# Fitting a minibinder to a charged patch of loops on a DUF2141 protein

A protein surface made of loops and crowded with lysine and arginine poses an awkward chemical problem. Its charged groups are comfortable in water, so a binder that covers them must offer replacement partners, while also finding nonpolar surface to rest against. Here a 75-residue helical minibinder faced such a site on a DUF2141 domain-containing protein from Flavobacteriaceae.

Target sequence: MKALLYILLSCWVFIPHNNTTLKGHTLTVSIENLKNSNGKIIITLYNSKGSLPDEKFKRYYKMKNTEIENRNAKVVFNNLLEGSYAVTVLHDENNNGKIDKKFMLPLPKEGVGFSNYIDFGLSNRPNFKDASFNLNSDKTITVKVIYK

Starting binder sequence: SLEEENEAILQEYLQAIENAETEEELVDALDDGFLAIYKRSKAGLIASDDELDEMDKRLGKMLVEVYEEKFKGQQ

All structures were predicted, and every verdict on binding was computed from those models rather than measured. The binder met the target through its second and third helices. Each variant was built on the current lead, initially the starting design, and compared with it.

## 1. V27Y+D28Q

Under V27Y+D28Q, the interface was predicted to weaken. On binder helix 2, V27 had nestled against target E55, K102 and L105, while D28 formed salt bridges with target K56 and K102. The variant could not be placed reliably on the target. Tyrosine's bulk or the loss of the negative charge may have been responsible.

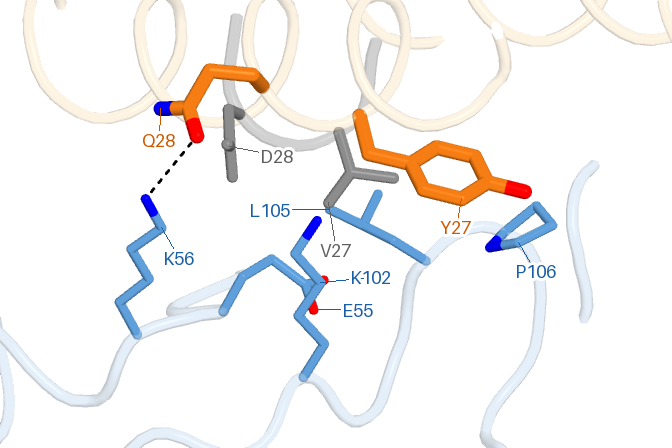
V27Y+D28Q near target E55, K56, K102 and L105, with old side chains in gray, new ones in orange and target residues in blue. Throughout, dashed lines are the polar contacts of just the one model drawn; the discussion ignores those that don't recur across predictions.

## 2. E23K+F34R+L35R

The E23K+F34R+L35R variant was modelled as associating less readily than the current lead. Along helix 2, E23 had grazed target P106, F34 had rested on target P53, and L35 on target R59. No dependable binding arrangement emerged. Adding positive charges opposite an already basic surface plausibly caused repulsion, besides sacrificing nonpolar packing.

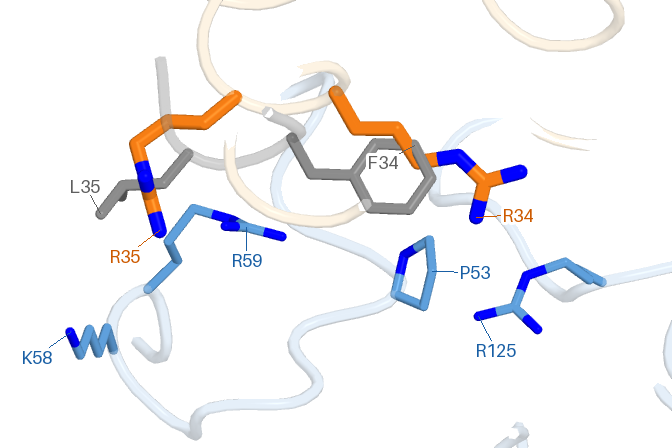
F34R and L35R beside target P53, K58, R59 and R125.

## 3. L35Y+Y38S

For L35Y+Y38S, the predicted binding outlook was negative. Binder Y38 had lain across target S48, G50, S51 and R59, sharing that arginine with L35. Serine is probably too short to cover this stretch of loop, although the larger side chain at 35 could also have interfered. The variant's position remained uncertain.

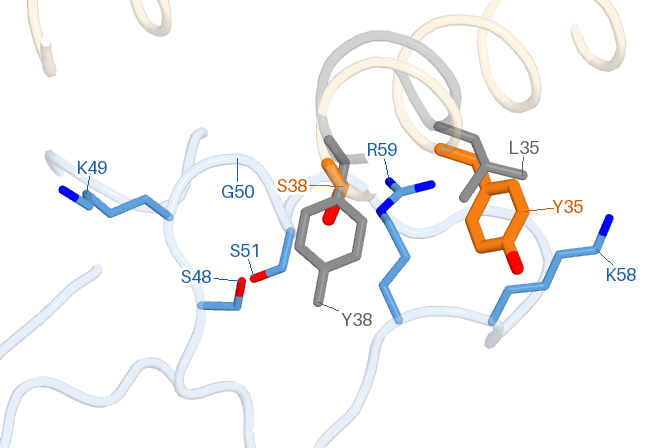
L35Y+Y38S by target S48, G50, S51, K58 and R59.

## 4. D31W+F34Y

Introducing D31W+F34Y brought a large decline in predicted binding. Binder D31 had packed against target E55, hydrogen-bonded to its backbone and formed a salt bridge with target R59. Tryptophan cannot reproduce that compact, charged arrangement, and tyrosine added a hydroxyl to the ring that had faced target P53. With no trustworthy model of the complex, these explanations remained inferences.

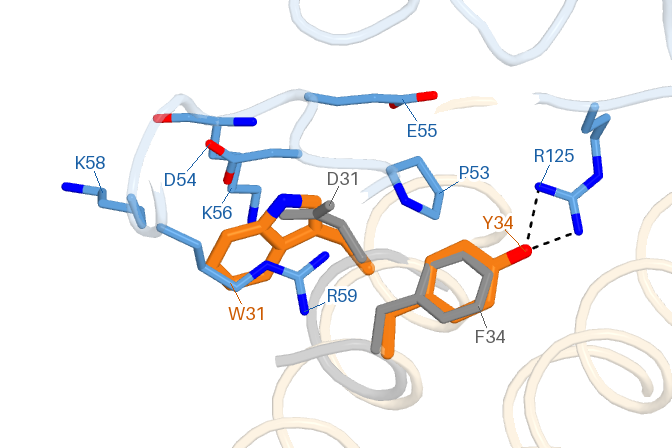
D31W+F34Y among target P53, E55, K56 and R59.

## 5. Y38F+K42A

The Y38F+K42A variant seemed, in prediction, to bind about as strongly as the current lead. Binder F38 kept tyrosine's packing against target S48, G50, S51 and R59, suggesting that the ring mattered more than its hydroxyl. Alanine at 42 gave up lysine's hydrogen bond to target S48 and made no lasting contact. Both losses appeared tolerable, but the starting design remained the lead.

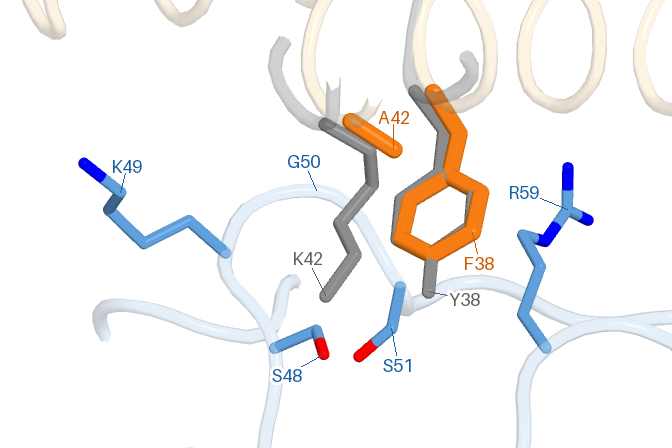
Y38F+K42A alongside target S48, G50, S51 and R59.

## 6. V27Q+D28Q

With V27Q+D28Q, the computed interface became weaker, and the binder's placement was unresolved. Glutamine put a polar group where valine had touched target L105, and again removed the charge that paired with target K56 and K102. Variant 1 shared D28Q, making it a suspect, but it was never separated from a change at 27.

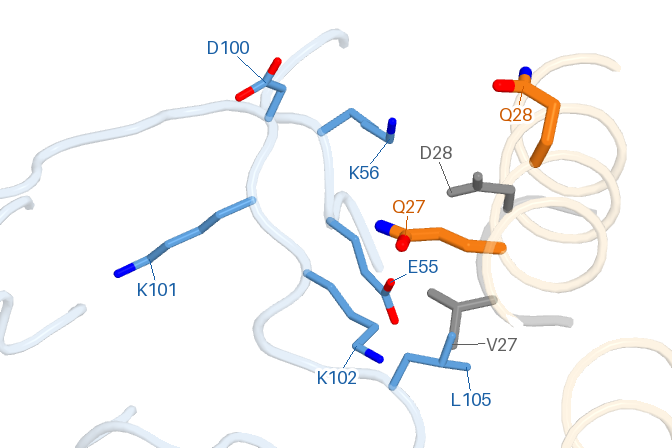
V27Q+D28Q facing target E55, K56, K102 and L105.

## 7. Y38D+V64Y

The target was predicted to associate less readily with Y38D+V64Y than with the current lead. Aspartate might in principle have paired with target R59, but it removed the ring covering the neighboring loop. On helix 3, tyrosine replaced the compact valine that had met target L122. Lost coverage or crowding could explain the result, though no credible complex was available to distinguish them.

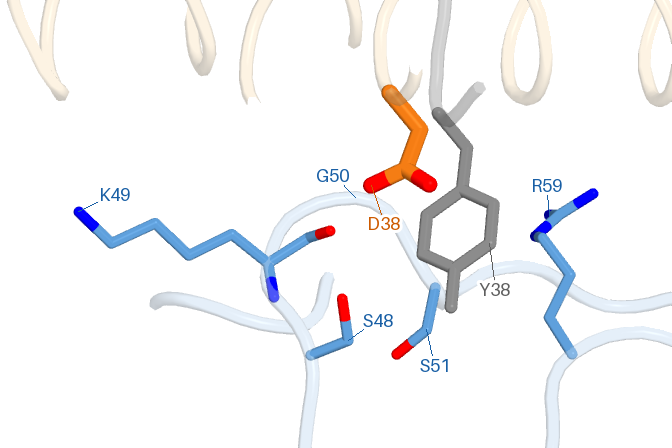
Y38D next to target S48, G50, S51 and R59.

## 8. D31H+D32E

The computed outlook for D31H+D32E was unfavorable. Histidine removed the negative charge with which binder D31 had engaged target R59. Glutamate preserved the charge at 32, previously paired with target K56, but extended it by a carbon. The modelling settled on no clear arrangement, perhaps because these polar contacts depended on both charge and reach.

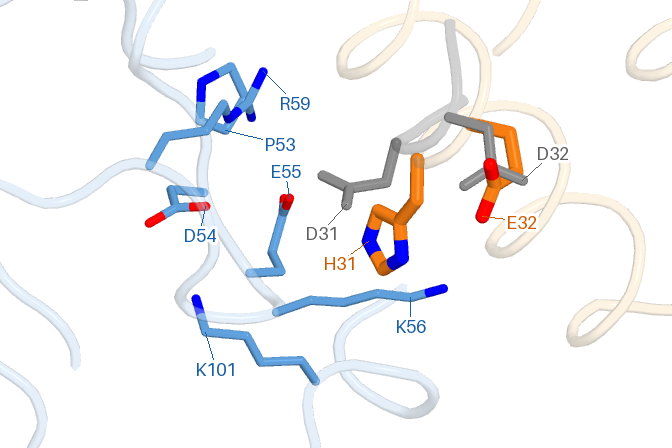
D31H+D32E near target D54, E55, K56 and R59.

## 9. Y38F+L63H

Introducing Y38F+L63H improved predicted binding. Binder F38 again preserved the ring's contacts. On helix 3, L63 had packed against target L105 and R125; histidine stayed against R125 and added a hydrogen bond to it, which leucine's side chain cannot make. Elsewhere, binder D31 gained a hydrogen bond to the backbone of target K56, binder L35 reached target K58, and binder V27 lost touch with target K102.

The neutral result of variant 5 pointed toward histidine as the useful change, without isolating it. Both changes were carried into the new lead.

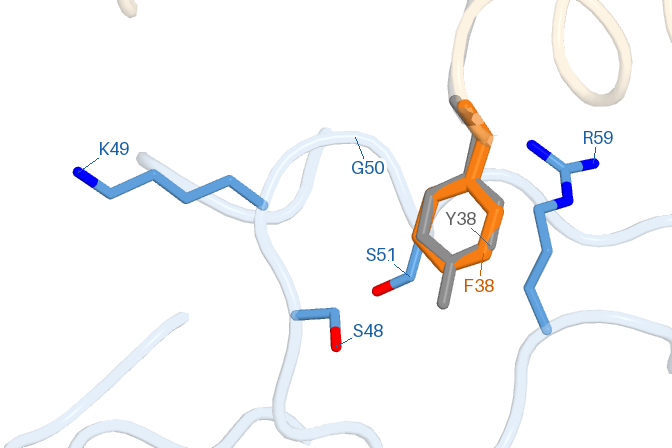
Y38F against target S48, G50, S51 and R59.

## 10. L52A+H63R

The L52A+H63R variant appeared to bind far less strongly than the current lead in the calculations, which could not locate it with confidence. Alanine shortened the helix 3 leucine that had leaned on target K49. Arginine placed a positive charge where histidine had hydrogen-bonded to target R125, so repulsion may have compounded the lost packing.

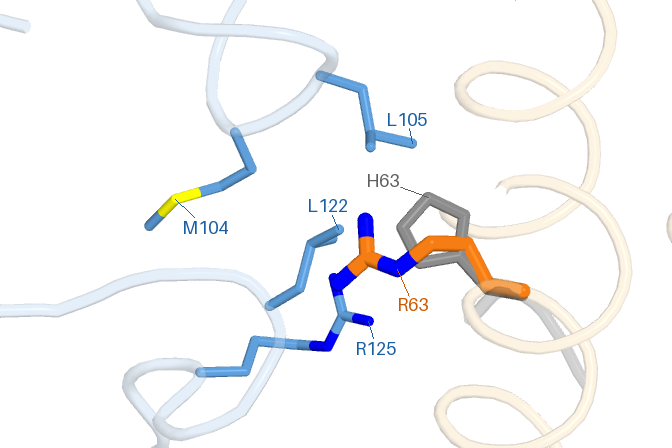
H63R, laid onto the earlier design's pose, near target L105, L122 and R125.

## 11. V27Y+D28E+H63L

Under V27Y+D28E+H63L, the predicted interface weakened sharply. In the lead, binder V27 touched target E55 and binder D28 touched target K56; both now grew larger. Restoring leucine at 63 also removed the hydrogen-bonding partner of target R125. The complex was poorly defined, and since leucine had been accommodated in the starting design, crowding on helix 2 may have contributed.

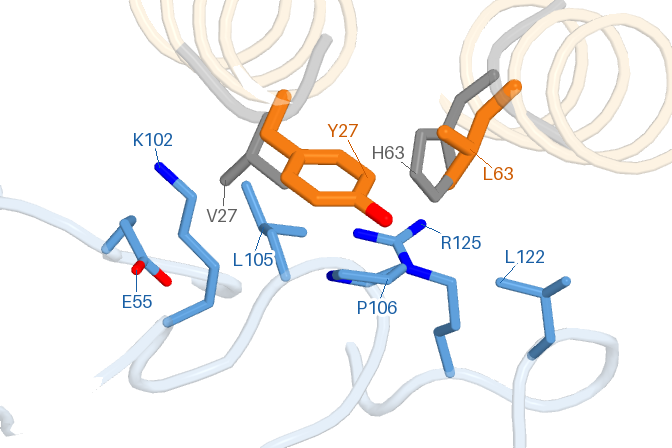
V27Y and H63L with target E55, K102, L105 and R125.

## 12. F38D+H63F+V64H

Modelled association was much poorer for F38D+H63F+V64H than for the current lead. The binder lost its ring over the target's S48–S51 loop, its hydrogen bond from position 63 to target R125, and its valine against target L122. No convincing arrangement was found, and disturbing these places together left the individual costs unknown.

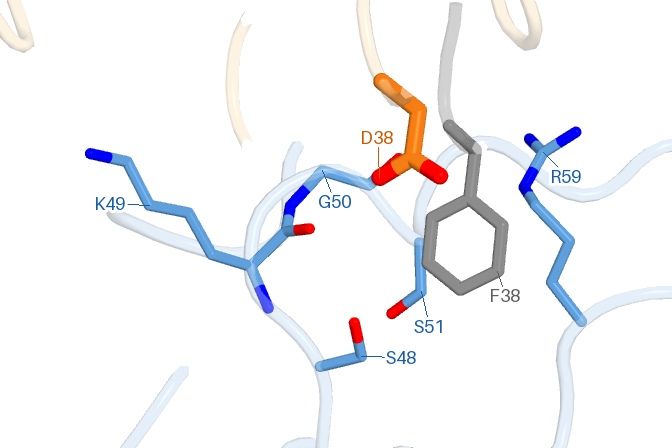
F38D opposite target S48, G50, S51 and R59.

## 13. E23A+D28L

For E23A+D28L, the binding forecast was negative. Binder E23 had made no steady contact in the lead, whereas alanine packed on target P106. Leucine at 28 touched target K56, as aspartate had. These contacts did not explain the decline, although removing acidic groups could have reduced the overall attraction to this basic site.

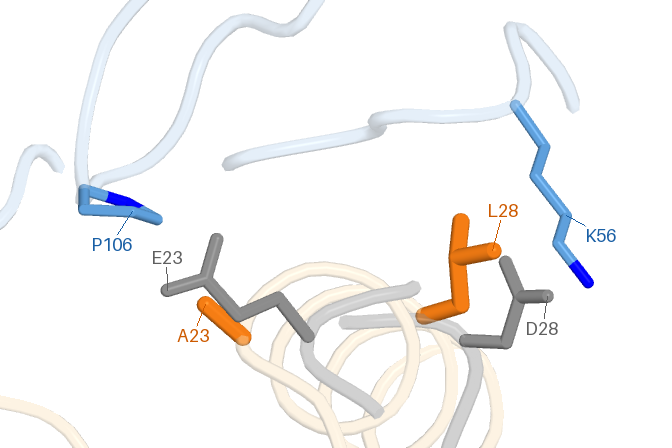
E23A+D28L beside target P106 and K56.

## 14. L30D+F34L

Introducing L30D+F34L produced a large gain in predicted binding. On helix 2, L30 had only brushed target R125, but aspartate formed a salt bridge with it. Leucine at 34 retained phenylalanine's contact with target P53 and also packed against R125. Binder D56 gained a salt bridge and a backbone hydrogen bond with that same arginine, while binder H63 lost its hydrogen bond to it.

Arginine offers both a charged tip and a nonpolar stem, and surrounding it with acids and a leucine plausibly suited both. The pair entered the lead together, with neither change tested alone.

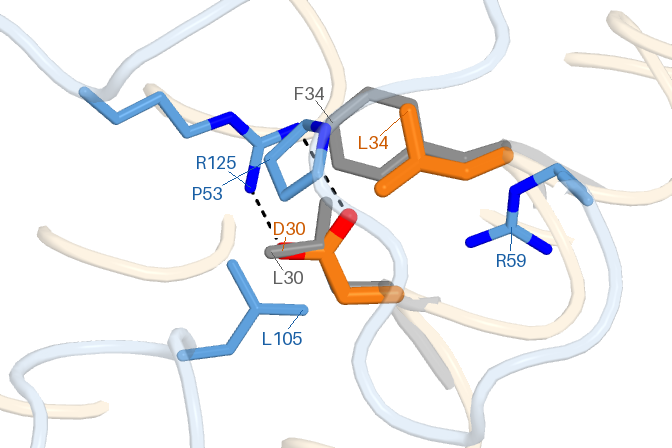
L30D+F34L around target P53, L105 and R125.

## 15. D31W+L52W

The D31W+L52W variant was predicted to bind far less strongly than the current lead and had no well-supported placement. Binder D31 sat close to the like-charged target D54, but replacing it sacrificed the bonds to target R59 and the E55 backbone. Tryptophan at 52 also added bulk against target K49. The result echoed variant 4, suggesting that aspartate's contacts outweighed its awkward neighbor.

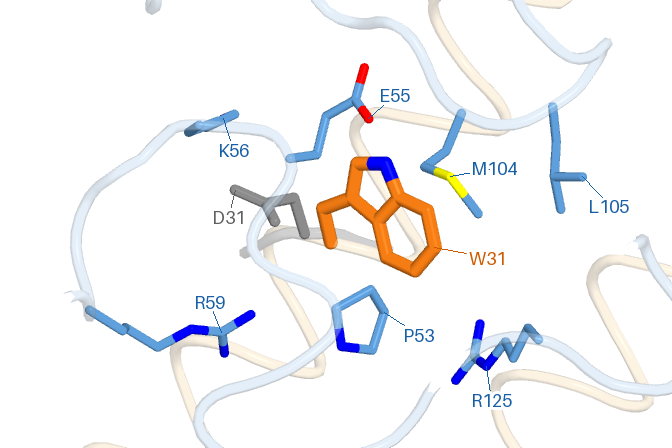
D31W amid target P53, E55, K56 and R59.

## 16. L52S+H63I

With L52S+H63I, the modelled interface became much weaker. Serine offered little nonpolar surface to the stem of target K49. Binder H63 now rested on target P106, where branched isoleucine may have fitted less well than a flat ring. The variant's orientation was uncertain, so neither explanation could be checked.

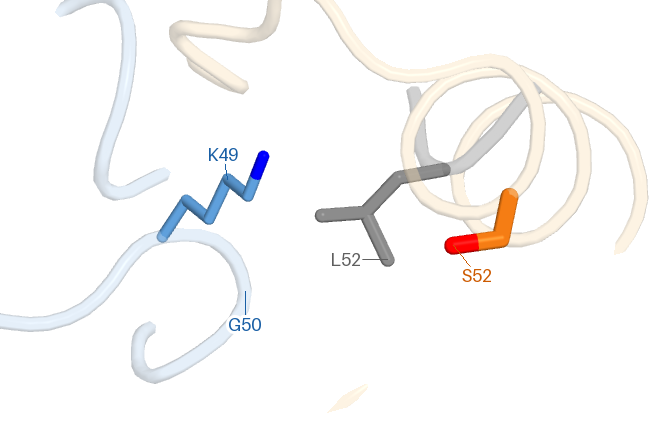
L52S, laid onto the earlier design's pose, by target K49 and G50.

## 17. D56N+G60A+E68K

The D56N+G60A+E68K variant was computed to associate more readily than the current lead. All these changes lay on helix 3. Asparagine at 56 gave up the salt bridge and backbone hydrogen bond with target R125 and merely skimmed target G50. Alanine at 60 packed against R125, which glycine had scarcely reached, while position 68 remained marginal to target L122. Binder D31 also gained packing against target K56.

Alanine's extra methyl group and greater helix propensity may have helped, but the contacts did not show why losing the salt bridge was affordable. All three changes were kept.

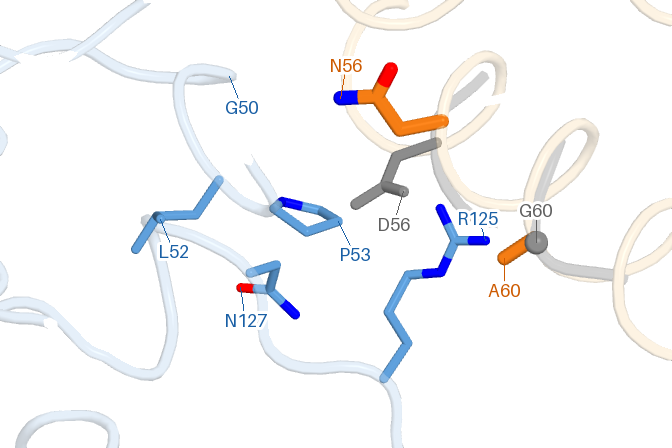
D56N and G60A near target G50, P53 and R125.

## The resulting design

Variant 17 was the best design overall, with a confidently modelled interface and much stronger predicted binding than the start. It carried L30D, F34L, Y38F, D56N, G60A, L63H and E68K.

Final binder sequence: SLEEENEAILQEYLQAIENAETEEELVDADDDGLLAIFKRSKAGLIASDDELDEMNKRLAKMHVEVYKEKFKGQQ

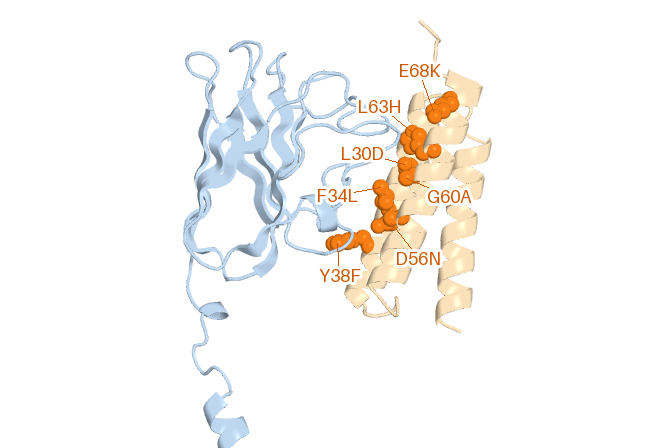
The whole final complex, with the target in pale blue, the binder in pale orange and side chains that differ from the start as orange spheres.

## What this target wants from a binder

The predictions favored acidic side chains aimed at the target's basic residues. Binder D30 paired with target R125, and binder D31 engaged target R59 and the backbone of E55 and K56. Binder D28 and D32 met target K56, while binder E23, D49 and D53 paired with target K102, K49 and K129, respectively. Not every acid was needed, as neutral N56 in the best design showed.

Between those charges, the models favored mostly modest nonpolar side chains: binder V27 against target L105, L34 against target P53, L35 against target K58 and R59, L52 against target K49, A60 against target R125, and V64 against target L122. Rings suited binder position 38, over the target's S48–S51 loop, and positions 63 and 67, where histidine and tyrosine met target P106.

The predictions argued against replacing binder D31, removing the ring at 38, enlarging V27, markedly resizing L52, neutralizing D28, or pointing new positive charges into the site. Because changes always came in groups, each of these is a warning drawn from combinations, and the cost of any single change remains uncertain.